# Substitutions in a minibinder against a Gluconobacter PARP-type domain-containing protein

The target was a PARP-type domain-containing protein from Gluconobacter, or possibly one domain of it.

Target sequence: MGFYSEKLVTPRKRHLCDACLKFINPVETYLRAAGVSDGDFWSGAYHPDCREWEVKANREEHGYFSDDWTPLHELVTECDEVLNNAPKSVRDRFKPAGDPA

Starting minibinder, 86 residues: PIYYYMTLREALELAIRYYREDRYMAESILEYILVMFADDDDDDDDDDFNYDALFNEVLEGYDVDNMSYEEQREFIRRLRRIARGQ

Computed backbone of the complex, before any changes:
Amino acid sequence: MGFYSEKLVTPRKRHLCDACLKFINPVETYLRAAGVSDGDFWSGAYHPDCREWEVKANREEHGYFSDDWTPLHELVTECDEVLNNAPKSVRDRFKPAGDPA
Amino acid sequence: PIYYYMTLREALELAIRYYREDRYMAESILEYILVMFADDDDDDDDDDFNYDALFNEVLEGYDVDNMSYEEQREFIRRLRRIARGQ
């Protein structure tokens, strides 16, 4: 039996999104998630859309009944379809800096 | 997802348990408490928190199960002030 909680939070500082490894800008809402798995506490910060996509991608990659988990930033390096099928806001975070509009 | 929310008592006990085993983890649990049990959606994950003062307060062993929800909210607000040095 595992513990899990999440809450939408307005940040006081920049946070690094654990799904895309890009900064969450101040004053935008971010998702704080935390839990206890196998007796170990964990906590993470996420852009809400990145986290939603990470959950969906993991369910497709590992199946709905698997405990296996791969962070989104790793999944996109392993499978082009993960990034190609992501919402635009999520895809844009994986673009190299300075790309023309 | 189907998950159990940790009670304030359980979260405080977990922080105390980790205090002796893994100080970094205990600090992370305190940050969780300050964010998740607050009555607002403000972030209280601050690099300048006074964790020593926080742990001293938590280690006094308050009986949070006999607090009303409003008393628990006021307790969390006080912990946030302590963390910020206020």

The site comprised strands bearing target F3, S5, A34 and F41, and a basic region around K7, R12, K13 and R32. The binder initially laid its second helix on the strands and an acidic loop against the basic region. All structures and binding effects were computed, and none was tested experimentally. Each step modified the parent, the best design up to that point.

## Step 1: I to Q at position 29, D to Y at position 45

Binder I29 touched target F41, and binder D45 formed salt bridges with target K13 and R32. Versus the parent, the variant was predicted to bind about equally well, and it was not kept. In a different pose, Q29 met target F3 and Y45 met target F41, perhaps offsetting the lost salt bridges.

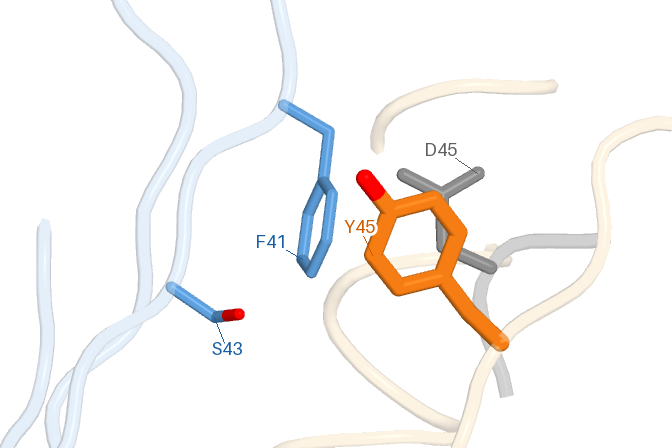
D to Y at position 45 near target F41 and S43, with the old side chain gray, the new one orange and target residues blue. Dashes in these pictures mark polar contacts in a single prediction; the description keeps to bonds found in a majority of the models.

## Step 2: I to L at position 29, D to K at position 43

Binder I29 lay against target F41, while binder D43 hydrogen-bonded to target T10, R12, H15 and Y30. Predicted affinity worsened. No reliable pose emerged, but lysine plausibly suited these basic surroundings poorly.

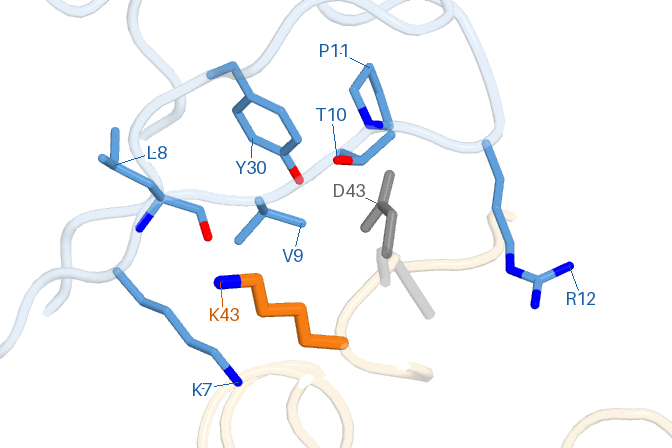
D to K at position 43 near target T10, R12 and Y30.

## Step 3: M to A at position 6, A to Q at position 38

Binder M6 touched target F3, and the backbone of binder A38 hydrogen-bonded to target K7. The variant was expected to bind less tightly than the parent. Its placement was uncertain, so lost methionine packing remained only a possible cause.

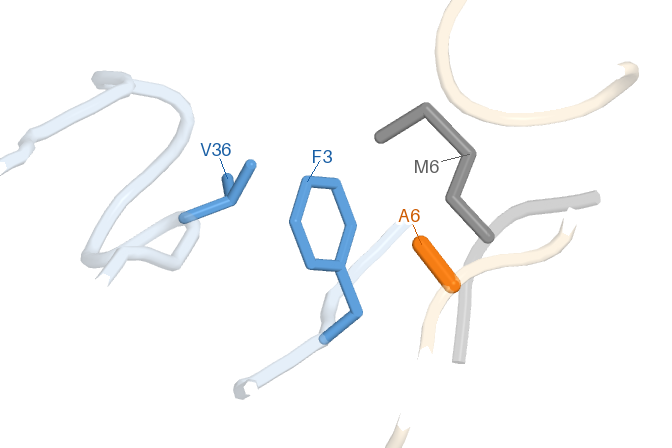
M to A at position 6 near target F3 and V36.

## Step 4: Y to F at position 32, D to P at position 41

Binder Y32 contacted target F3, A34 and F41 and hydrogen-bonded to S5; binder D41 shared a backbone hydrogen bond with target T10. In modelled binding, the pair was a large improvement and became the parent.

In a shifted pose, F32 nestled against target F3, S5, A34, G35 and F41, P41 met target V9, and binder Y24 reached target G39 and D40. Removing the hydroxyl may have seated the ring better on this largely nonpolar surface, although neither substitution was tested alone.

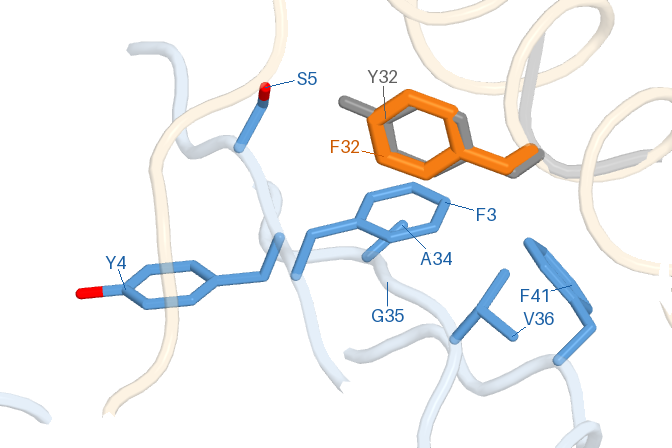
Y to F at position 32 near target F3, S5, A34, G35 and F41.

## Step 5: I to V at position 2, F to Y at position 37

Binder I2 had no stable contact, and binder F37 grazed target K7. Versus the parent, the variant was predicted to bind worse. V2 brushed target G2 and Y37 still grazed K7, leaving the loss unexplained.

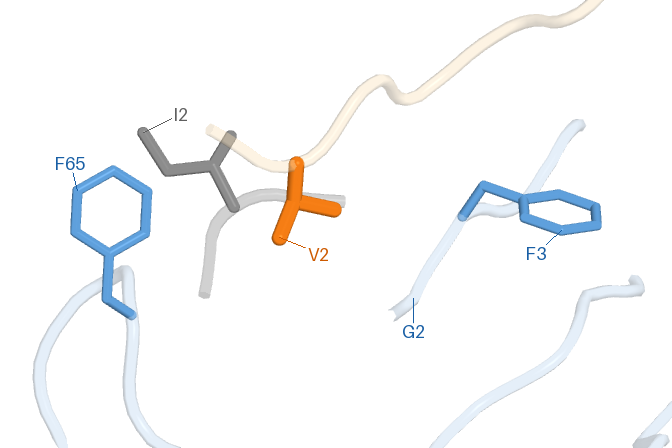
I to V at position 2 near target G2, F3 and F65.

## Step 6: E to D at position 31, F to Y at position 37

Binder E31 rested on target F41, while binder F37 lightly met target K7. Computed affinity declined. The pose shifted, D31 only skimmed target R32, and Y37 made no lasting contact. Aspartate may have been too short to reach F41.

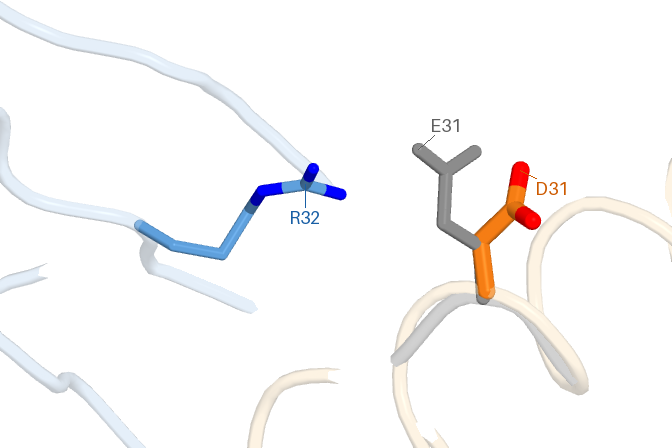
E to D at position 31 near target R32.

## Step 7: P to L at position 1, E to F at position 31

Binder P1 lacked a consistent partner, and binder E31 touched target F41. The variant was expected to bind less tightly. L1 remained unengaged and F31 kept the F41 contact, but binder S28 lost its own, possibly because the bulky ring disturbed nearby packing.

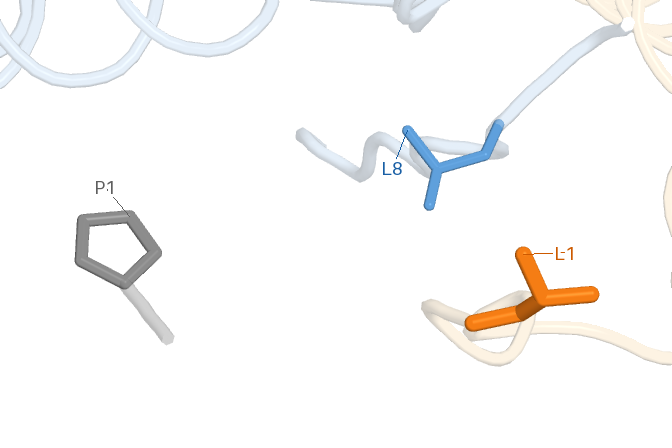
P to L at position 1 near target L8.

## Step 8: F to L at position 32, P to A at position 41

Binder F32 spanned the patch between target F3 and F41, and binder P41 touched target V9. For predicted binding, the pair was a setback. L32 gained target V36 but lost F3 and S5, while A41 disengaged. Leucine probably covered the patch less well than a flat ring.

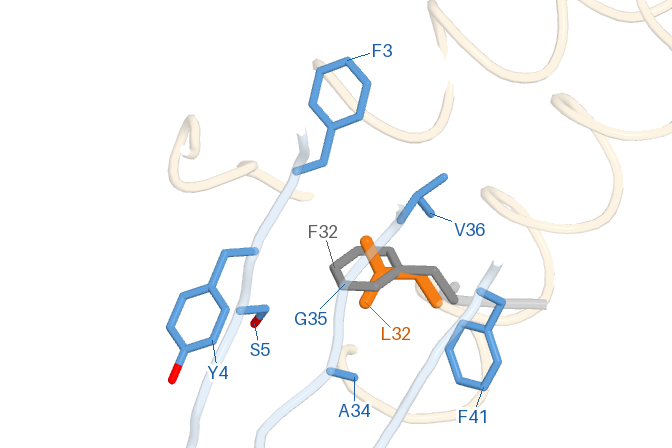
F to L at position 32 near target F3, A34, V36 and F41.

## Step 9: L to F at position 14, D to S at position 42

Binder L14 grazed target F3, and binder D42 hydrogen-bonded to target K13, H15 and Y30. Versus the parent, modelled binding was far worse. The pose shifted: F14 met target V36, S42 only brushed target T10 and R12, and binder Y24 lost its contacts. Either the added bulk or the missing carboxylate could have been responsible.

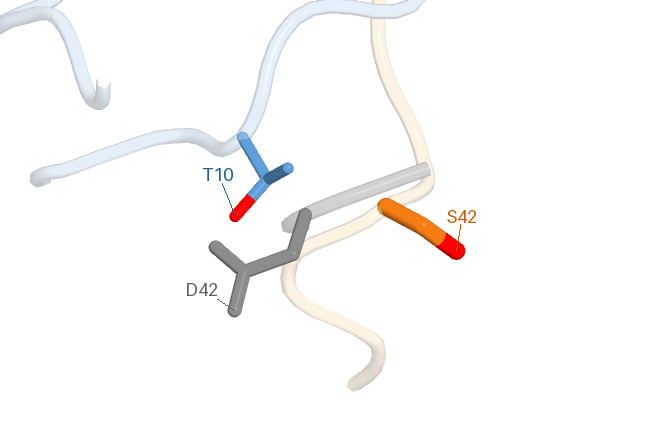
D to S at position 42 near target T10.

## Step 10: P to S at position 41, D to L at position 42

Binder P41 touched target V9, while binder D42 engaged target P11, K13, H15 and Y30. Predicted affinity fell. In a shifted pose, S41 formed a backbone hydrogen bond with target T10, but L42 merely skimmed target V9 and T10. This second loss without D42 suggested that the region favored a carboxylate.

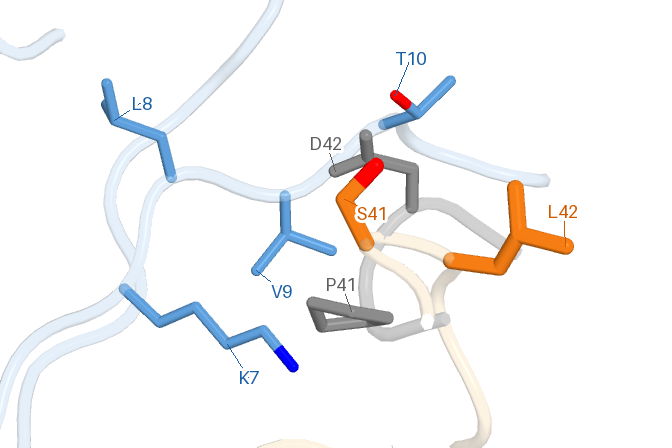
P to S at position 41 and D to L at position 42 near target V9 and T10.

## Step 11: F to Y at position 37, P to D at position 41

Binder F37 scarcely reached target K7, and binder P41 lay on target V9. The variant was expected to bind more tightly and became the parent.

The restored D41 formed a salt bridge with target R12, and the backbones of binder M36 and A38 hydrogen-bonded to target R32. Y37 made only glancing contacts and had accompanied two losses, so charge pairing seemed the likelier explanation. Proline was evidently unnecessary for retaining the earlier gain.

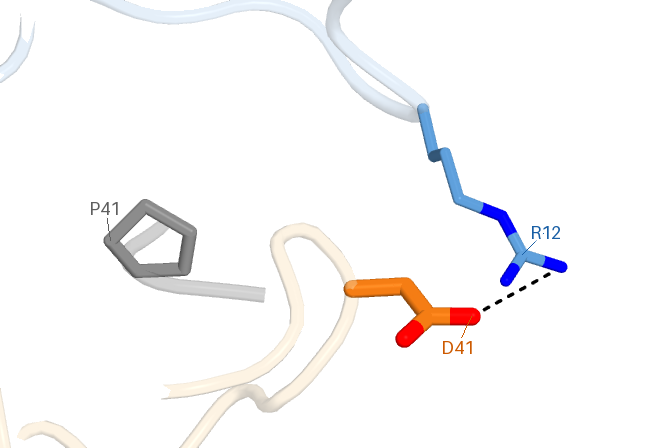
P to D at position 41 near target R12.

## Step 12: Y to M at position 18, A to G at position 38

Binder Y18 grazed target M1, and the backbone of binder A38 hydrogen-bonded to target R32. In computed binding, the pair fell behind the parent. M18 had no stable partner, and G38 lost the hydrogen bond, perhaps because glycine loosened the loop.

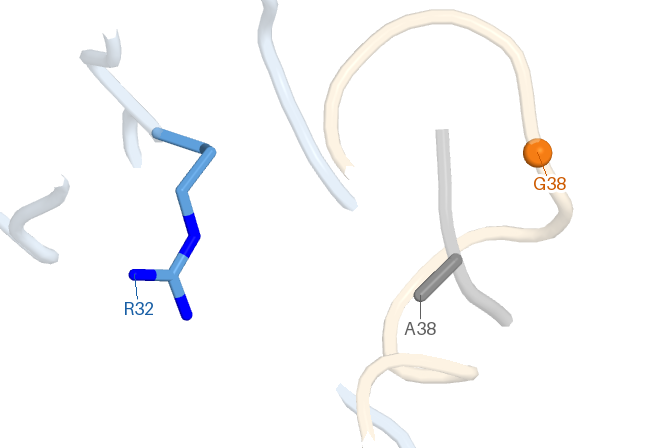
A to G at position 38 near target R32.

## Step 13: Y to G at position 3, D to A at position 47

Binder Y3 touched target G2, F3 and Y4 and hydrogen-bonded to S37; binder D47 had no persistent contact. Predicted affinity improved, and both substitutions were carried forward.

G3 only brushed that strand and A47 stayed free, but binder Y5 gained contacts with target Y4 and S5, and binder D40 hydrogen-bonded to the backbone of target K13. Removing the ring may have let neighboring residues settle along the strand, though position 47 could also have contributed.

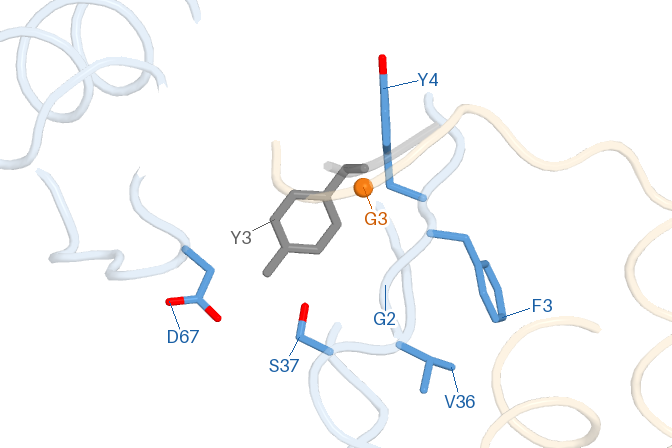
Y to G at position 3 near target G2, F3, Y4 and S37.

## Step 14: E to S at position 31, M to Q at position 36

Binder E31 touched target F41, and binder M36 lay among target S5, E6, K7, R32 and A34. Versus the parent, the variant was predicted to bind far worse. No dependable pose was found; shortening one side chain and making the other polar may have undermined the helix's packing on the target.

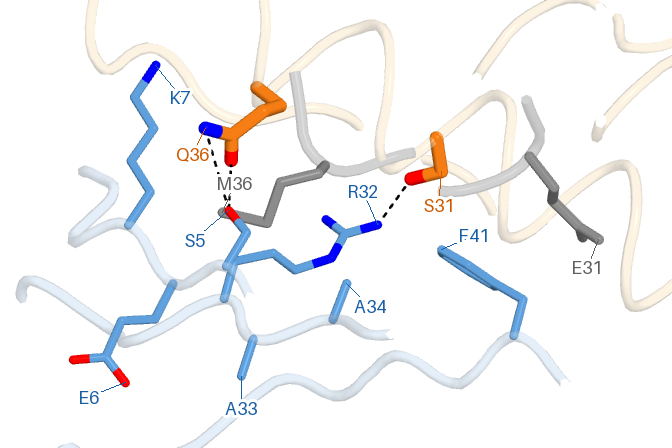
E to S at position 31 and M to Q at position 36 near target K7, R32, A34 and F41.

## Step 15: Y to H at position 24, E to M at position 31

Binder Y24 touched target G39 and hydrogen-bonded to target D40, while binder E31 met target F41. Modelled affinity was roughly maintained, and the parent was retained. H24 hydrogen-bonded to both former partners and M31 still touched F41, suggesting that reach mattered more than charge at position 31.

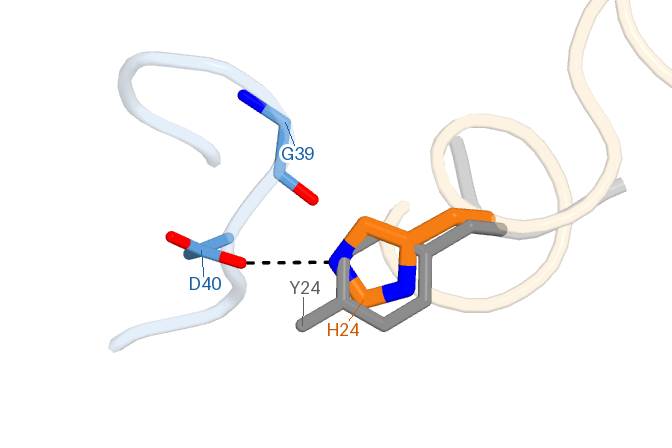
Y to H at position 24 near target G39 and D40.

## Step 16: F to M at position 32, A to S at position 38

Binder F32 covered the patch from target F3 to F41, and binder A38 hydrogen-bonded to target R32. The variant was expected to bind far less tightly. M32 lost target F3, S5 and A34, and the S38 backbone switched to target K7. As with leucine, the missing ring was a plausible cause.

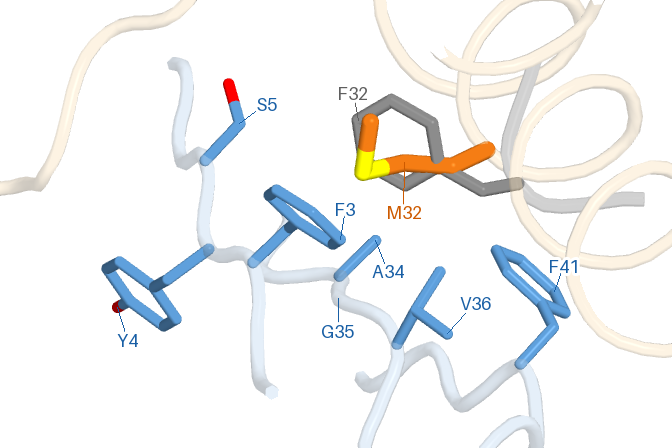
F to M at position 32 near target F3, S5, A34 and F41.

## The final design and the target's preferences

The best design came from step 13 and was predicted to bind far better than the start. It carried Y to G at position 3, Y to F at position 32, F to Y at position 37 and D to A at position 47.

Final sequence: PIGYYMTLREALELAIRYYREDRYMAESILEFILVMYADDDDDDDDADFNYDALFNEVLEGYDVDNMSYEEQREFIRRLRRIARGQ

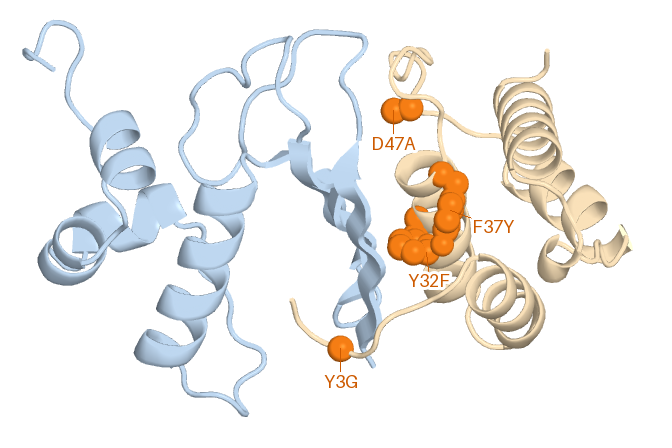
The final complex, with the target pale blue, the binder pale orange and side chains differing from the start as orange spheres.

Because substitutions came in pairs, preferences at single positions remained inferences. On the strands, the predictions favored binder F32 between target F3 and F41, supported by nonpolar M6 and M36 and a long, flexible side chain at position 31. They also favored a small residue at position 3, with the binder's adjoining backbone paired to target G2 and Y4, and a hydrogen-bonding ring at position 24.

In the basic region, the predictions favored aspartates: binder D40 ultimately engaged target H15, Y30 and R32, and binder D41 paired with target R12. They argued against nonaromatic residues at position 32, short or bulky ones at 31, a polar one at 36, and replacement of binder A38, D42 or D43.